User: The target is an NlpC/P60 domain-containing protein from Curtobacterium: MAPAPSSPSKAAGAISYARGQLGEAYVLGGAGPTTWDCSGLVMMAYSSQGIATGGHNVVWQYNYFKSIGRLVPLSQRQPGDILFYSSNGTASGAYHDSIVTSYGTMVEAARPGVGVVERAIWLPNQLMPYVARPSGSL

The starting nanobody, numbered sequentially like the target, is: QVQLVESGGGLVQPGGSLRLSCVDSRSSLNILYRNWYRQAPGKERELVAALNGSGRAQYADSVKGRFTISRDNAKNTVYLQMRDLKPEDTAVYYCNLVSLDYGGVTPWGQGTQVTVSS

Predicted complex (target, then binder):
Amino acid sequence: MAPAPSSPSKAAGAISYARGQLGEAYVLGGAGPTTWDCSGLVMMAYSSQGIATGGHNVVWQYNYFKSIGRLVPLSQRQPGDILFYSSNGTASGAYHDSIVTSYGTMVEAARPGVGVVERAIWLPNQLMPYVARPSGSL
Amino acid sequence: QVQLVESGGGLVQPGGSLRLSCVDSRSSLNILYRNWYRQAPGKERELVAALNGSGRAQYADSVKGRFTISRDNAKNTVYLQMRDLKPEDTAVYYCNLVSLDYGGVTPWGQGTQVTVSS
């Protein structure tokens, strides 16, 4: 089955990049080549596809995609979308992000001692109500 | 019991300097970011500087090269050194912490006012 137009193929490329880092260590401030934090993995996965993400910081990533009109309701998430976790439901409370790999799964640089993993989406009460779609056609 | 107290603001001329302080009573080792935000009247708060747990700093484009974020672990204090201040830097400045251990962000304090005018 052919993917949707060029945006979906860039989403697949970002997912493939992130999966290439499975098992690598989490280090606060990491952005590759072998150590990662949450937003560093997101940034480099999309940088591999020529797509800017707003910087190496979850808050800047969220606000960047908001500013260019690429936020999508969480319930409509697709592979490649960026999930955001917030302690208070707002961008200033955002503390973690990941890349959706299916409706119920994600790849993330999780935390020290865990590293880059692909897992079920968890902590639904802390998910922001929007995901970012970096490869969207807007 | 999270207490963040901002200080060091004031009135300065364009081109002046200020150093803001934020005393952080938390001692968690899993701090993802130590942040400085600012908010001008009628505007949303914006993140201007962030220091990650490894000590690497990032800045908003509007302040890059002029602001420096740092921290003193012994004093539990995060600093924002502001140089070459401009009228558009006028705002209330706030700090916060983001912690992986709690999945949380510290509540906003009162902030410290910075006013840049001739």
């Amino acid at each position: 089955m052919a993917p949707a137009p060029s945006s979906p193929s860039k989403a697949a490329g970002a997912i493939s990049y992130a999966r290439g880092q499975l098992g690598e260590a989490y280090v606060l401030g990491g952005a590759g080549p072998t150590t990662w934090d949450c937003s560093g993995l997101v940034m480099m996965a999309y940088s591999s596809q020529g797509i800017a993400t707003g910087g190496h910081n979850v808050v800047w990533q969220y606000n960047y995609f908001k500013s260019i009109g690429r936020l999508v309701p969480l319930s409509q998430r697709q592979p490649g979308d960026i999930l955001f976790y917030s302690s208070n439901g707002t961008a200033s409370g955002a503390y973690h992000d990941s890349i959706v790999t299916s409706y119920g799964t994600m790849v993330e640089a999780a935390r020290p001692g865990v590293g880059v993993v692909e897992r079920a989406i968890w902590l639904p009460n802390q998910l922001m109500p929007y995901v970012a779609r970096p490869s969207g056609s807007l | 019991q999270v207490q963040l107290v901002e200080s060091g603001g004031g009135l300065v001329q364009p081109g002046g300097s200020l150093r803001l302080s934020c005393v952080d009573s938390r001692s968690s080792l899993n701090i993802l970011y130590r942040n400085w935000y600012r908010q001008a009247p009628g505007k949303e708060r914006e993140l201007v500087a962030a220091l990650n747990g490894s000590g690497r700093a990032q800045y908003a484009d509007s302040v890059k090269g002029r602001f420096t974020i740092s921290r003193d672990n012994a004093k539990n204090t995060v600093y924002l050194q502001m140089r070459d201040l401009k009228p558009e830097d006028t705002a209330v400045y706030y700090c916060n912490l983001v912690s992986l251990d709690y999945g949380g962000v510290t509540p906003w304090g009162q902030g410290t006012q910075v006013t840049v005018s001739s």

Advisor: All structures and outcomes here are computed predictions, untested by experiment.

User: What is the verdict on the nanobody mutation G104H: tighter, looser or the same predicted binding?

Advisor: Tighter, as predicted. The starting nanobody cannot be placed reliably on the target, while this variant can. H104, in CDR3, makes no consistent contact, so the contacts don't explain the gain. G104H becomes the parent sequence.

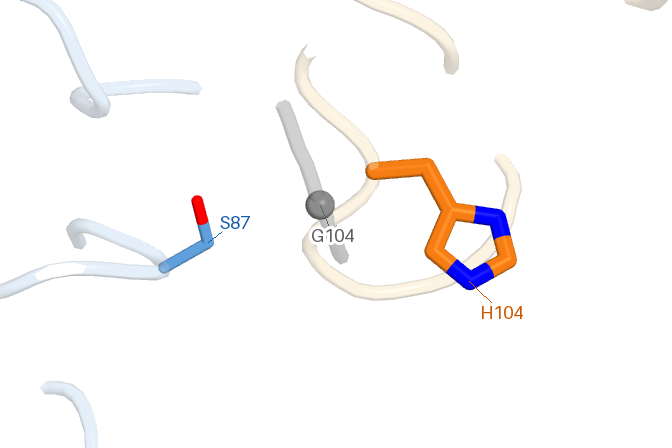
G104H near target S87, with the old side chain gray, the new one orange and target residues blue. The close-ups each come from a single predicted structure, whose polar contacts are dashed; the discussion ignores those that don't recur across predictions.

User: Is N30T expected to bind less well than the parent sequence?

Advisor: Yes, weaker binding is expected. N30 in CDR1 only grazes target L28, yet with threonine the pose becomes uncertain. So light a contact explains little; a residue branching next to the backbone may suit this loop poorly.

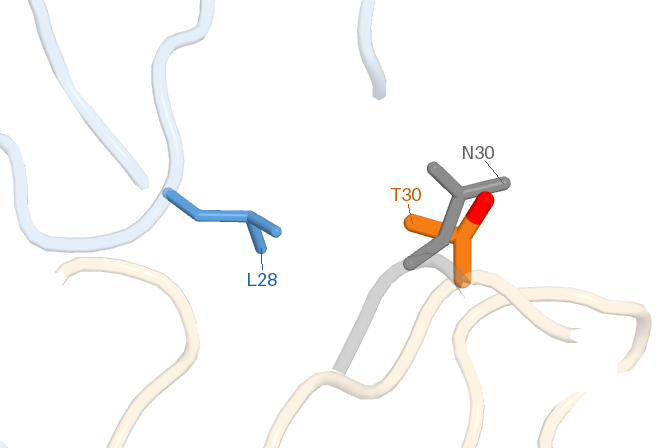
N30T beside target L28.

User: Is N35S/G53Y/Q58M predicted to be affinity-enhancing, affinity-reducing or neutral?

Advisor: Strongly affinity-reducing in the prediction, with no reliable pose. In the parent sequence, N35 in CDR1 brushes target N57, and G53 in CDR2 brushes target L28 and G29. Q58, also in CDR2, hydrogen-bonds to the target backbone at G54 and H56 and lies against G55 and W60. Methionine cannot replace those bonds, and tyrosine may crowd position 53, but no single mutation can be blamed.

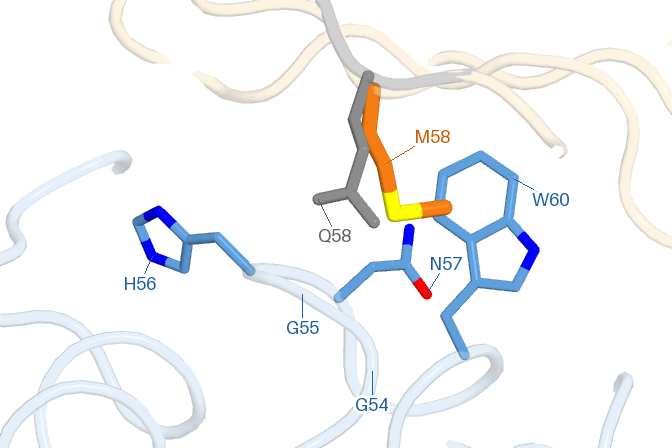
Q58M overlaid on the parent pose, with target G54, G55, H56, N57 and W60.

User: Is the modelled binding of L100Y tighter, looser or the same?

Advisor: Much looser, by prediction. L100 in CDR3 nestles against target Y26, L28 and P112, and with tyrosine no dependable pose emerges. This hydrophobic patch probably fits leucine better than a longer, rigid ring with a polar tip.

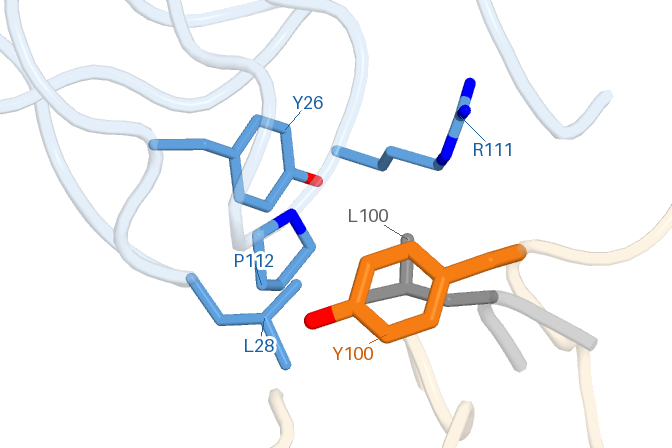
L100Y among target Y26, L28, R111 and P112.

User: Is G53A alone expected to weaken binding?

Advisor: No, better binding is expected. Glycine only skims target L28 and G29, whereas alanine rests against L28. That small hydrophobic contact seems to outweigh the nanobody's Q58 losing its contact with target G55 and its bond to the H56 backbone. G53A joins the parent sequence.

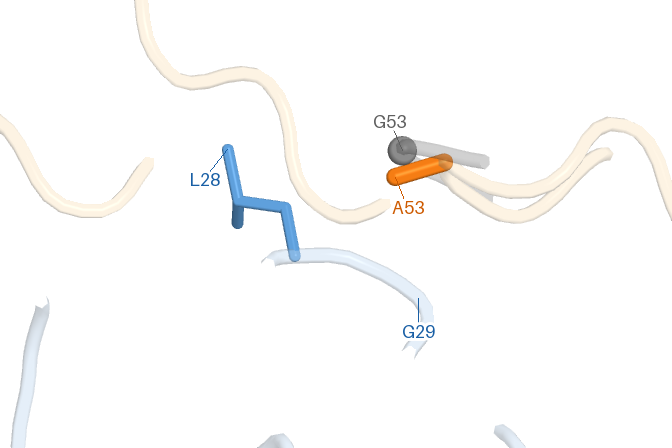
G53A beside target L28 and G29.

User: How would you categorise Y59S?

Advisor: Affinity-reducing, as modelled. Tyrosine and serine at this CDR2 position both just brush target W60, and the nanobody's A50 even gains contact with W60. The contacts don't account for the loss.

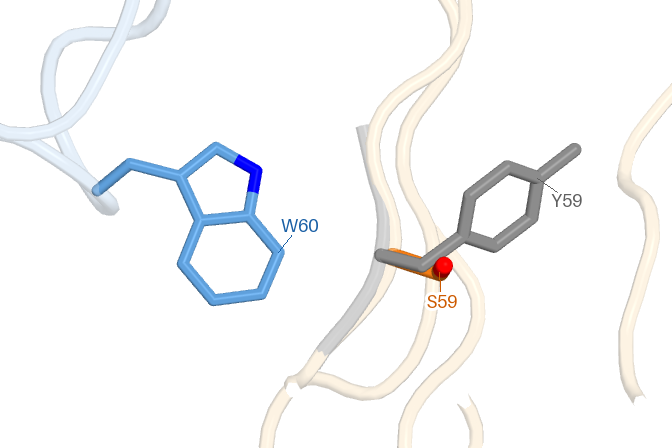
Y59S near target W60.

User: And the verdict on Y59V?

Advisor: About the same predicted binding, so the parent sequence keeps Y59. Valine also only grazes target W60. Since valine is tolerated and serine is not, some hydrophobic bulk may support the nanobody's own structure here.

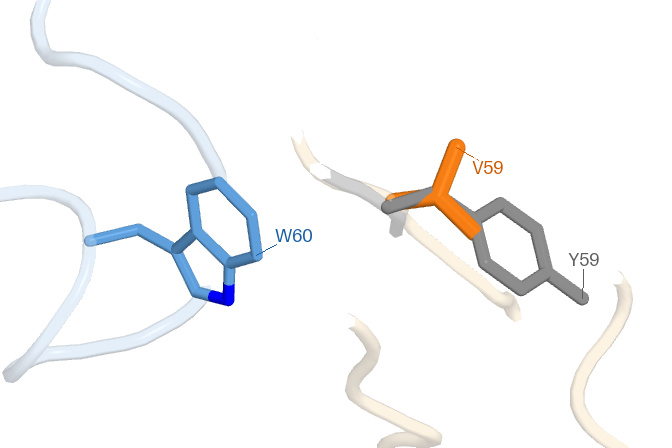
Y59V near target W60.

User: Is weaker binding predicted for N52A?

Advisor: Yes, far weaker binding is predicted. N52 in CDR2 hydrogen-bonds to target H56. Alanine's methyl group cannot, and the variant has no settled pose, suggesting that this bond helps anchor the loop.

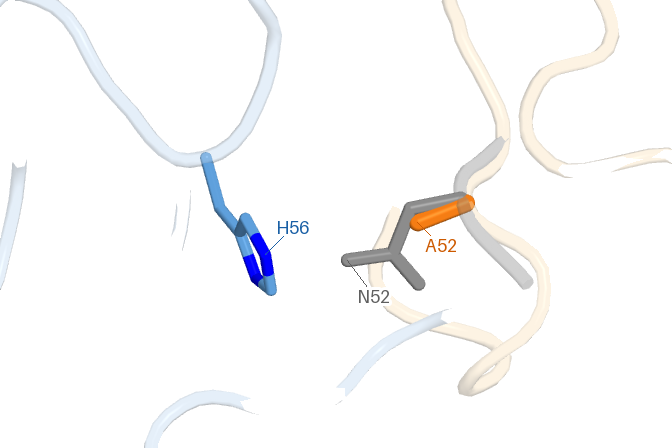
N52A overlaid on the parent pose, with target H56.

User: Which category does L32W fall into?

Advisor: Sharply affinity-reducing, the prediction says. L32 in CDR1 fits against target L28 and D37, while the tryptophan variant cannot be positioned reliably. The large indole ring is probably too much for that space.

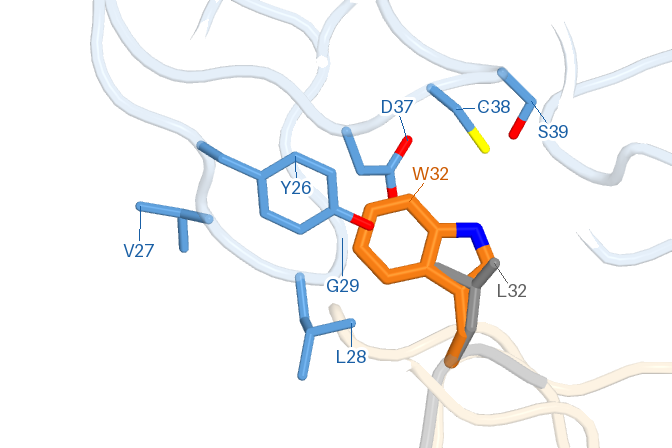
L32W overlaid on the parent pose, with nearby target residues including L28 and D37.

User: Is the computed binding of N30M/S54D/N96T tighter, looser or the same?

Advisor: Tighter, as computed, and all three mutations enter the parent sequence. Where N30 grazed target L28, M30 lies against P112, a natural partner for a flexible hydrophobic chain. D54 in CDR2 keeps serine's contact with target G29, and T96 in CDR3 loses asparagine's faint touch on target S92.

Target H56 also gains hydrogen bonds from the nanobody's R56 and, through its backbone, from N52 and Q58. The credit cannot be divided among the mutations.

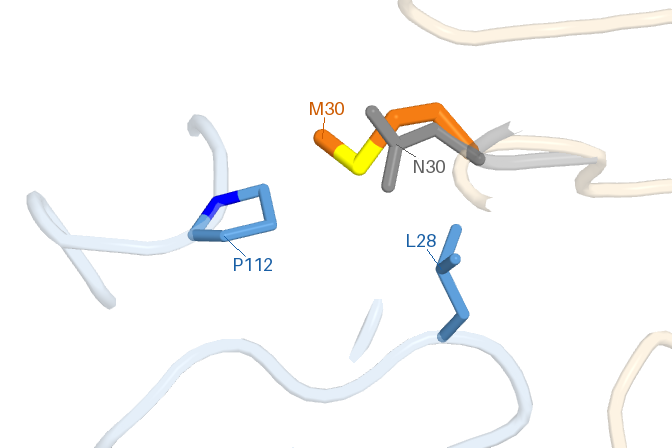
N30M with target L28 and P112.

User: Would M30T be expected to bind less well than this parent sequence?

Advisor: Yes, much weaker binding is expected. Threonine sits against target L28 instead of reaching P112. The nanobody's L32 loses target D37, N52 loses a bond to H56, and Q58 loses its bond to the G54 backbone, though it now leans on H56. Threonine has fared poorly here twice, perhaps because it shifts CDR1 and its neighbours.

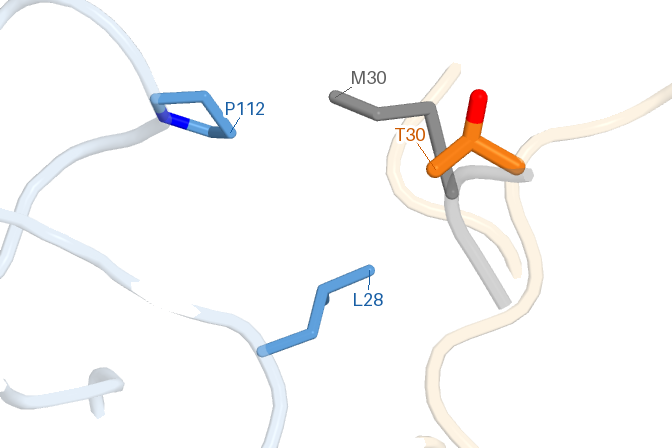
M30T with target L28 and P112.

User: How does I31L classify?

Advisor: Affinity-neutral in the prediction, and I31 stays. Both isomers only skim target L28 from CDR1, so side-chain shape seems to matter little here.

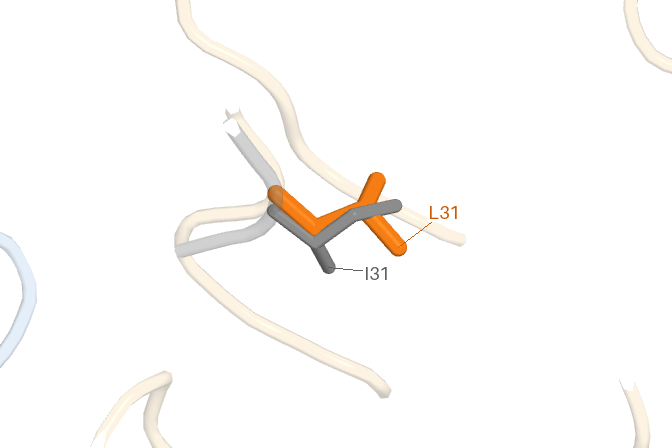
I31L, with no target residue close enough to be drawn.

User: What is the verdict on M30W/Y33L/Q58F?

Advisor: Far looser predicted binding, with an uncertain pose. In the parent sequence, M30 meets target P112. Y33 in CDR1 hydrogen-bonds to target S39 and the V58 backbone while resting on N57 and V58. Q58 bonds to the target backbone at G54 and H56 and contacts W60. Leucine and phenylalanine cannot make those side-chain bonds, a plausible cause, though the three effects are inseparable.

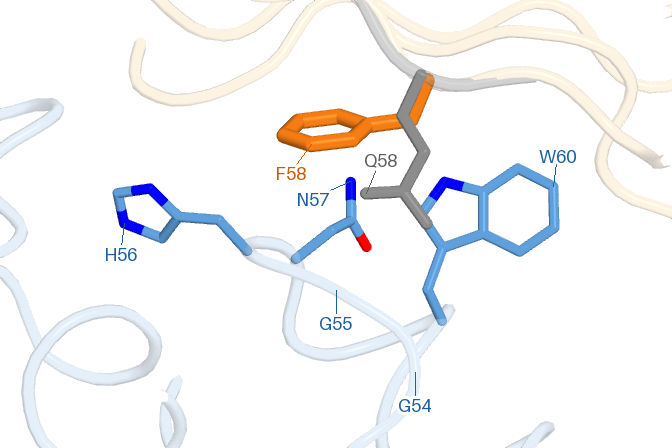
Q58F overlaid on the parent pose, with target G54, G55, H56, N57 and W60.

User: Is weaker binding expected with Y33K?

Advisor: Yes, far weaker binding is expected, again without a trustworthy pose. Lysine can donate hydrogen bonds, but it is flexible and charged. The site probably needs both tyrosine's flat ring against target N57 and V58 and its precisely placed hydrogen bonding.

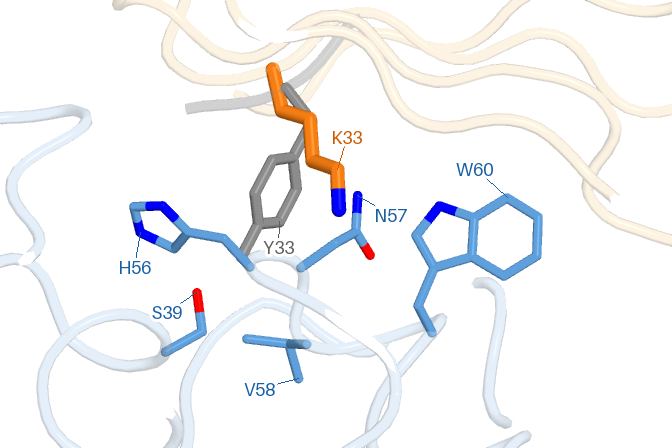
Y33K overlaid on the parent pose, with target S39, H56, N57, V58 and W60.

User: How would you categorise the reversion A53G?

Advisor: Affinity-reducing, as predicted. Contact with target L28 fades to a graze, the nanobody's N52 loses both bonds to target H56, and Q58 loses its bond to the G54 backbone. Together with G53A, this suggests the methyl group both fills space and steadies CDR2.

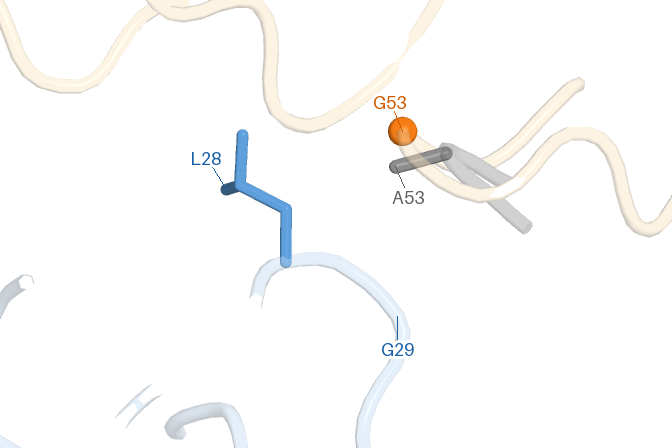
A53G beside target L28 and G29.

User: Does D54L make predicted binding tighter, looser or the same?

Advisor: Looser, by prediction. Leucine still contacts target G29, but the nanobody's N52 and R56 lose their bonds to target H56. Aspartate may help hold CDR2 in the shape those bonds need.

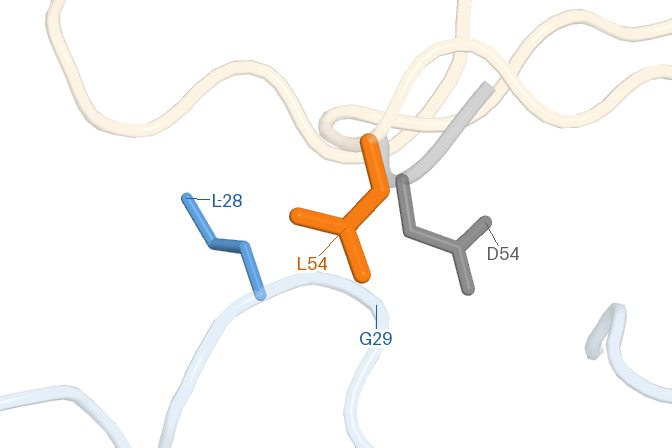
D54L beside target L28 and G29.

User: Which design comes out best overall?

Advisor: The one carrying N30M/G53A/S54D/N96T/G104H. Its predicted binding is far better than the start's, and its interface is modelled with moderate confidence.

Its sequence is: QVQLVESGGGLVQPGGSLRLSCVDSRSSLMILYRNWYRQAPGKERELVAALNADGRAQYADSVKGRFTISRDNAKNTVYLQMRDLKPEDTAVYYCTLVSLDYGHVTPWGQGTQVTVSS

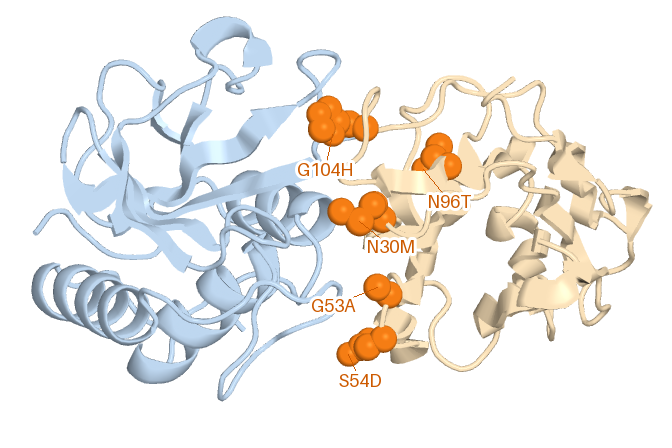
The final complex, with the target pale blue, the nanobody pale orange and side chains that differ from the start as orange spheres.

User: What does this target want from a binder?

Advisor: The predictions favor modestly sized hydrophobic side chains around target Y26, L28 and P112: the nanobody's M30, L32, A53 and L100. They also favor hydrogen bonding along target G54 to V58, through Y33, which also bonds to S39, and through N52, R56 and Q58, which converge on H56, with D54 apparently in support. Q58's importance is less certain, since it changes only alongside other mutations, and R56 is never varied.

Further modelled contacts come from the nanobody's L47 and A60 at target W60, V98 and H104 at Y95, V105 at G93, and Y37 and W108 at S92. Of these, only position 104 is varied, and histidine is preferred over glycine. Position 31 accepts leucine, and 59 accepts valine.

The predictions argue against tryptophan at 32, tyrosine at 100, threonine at 30, glycine at 53, leucine at 54 and serine at 59, and against giving up Y33 or N52.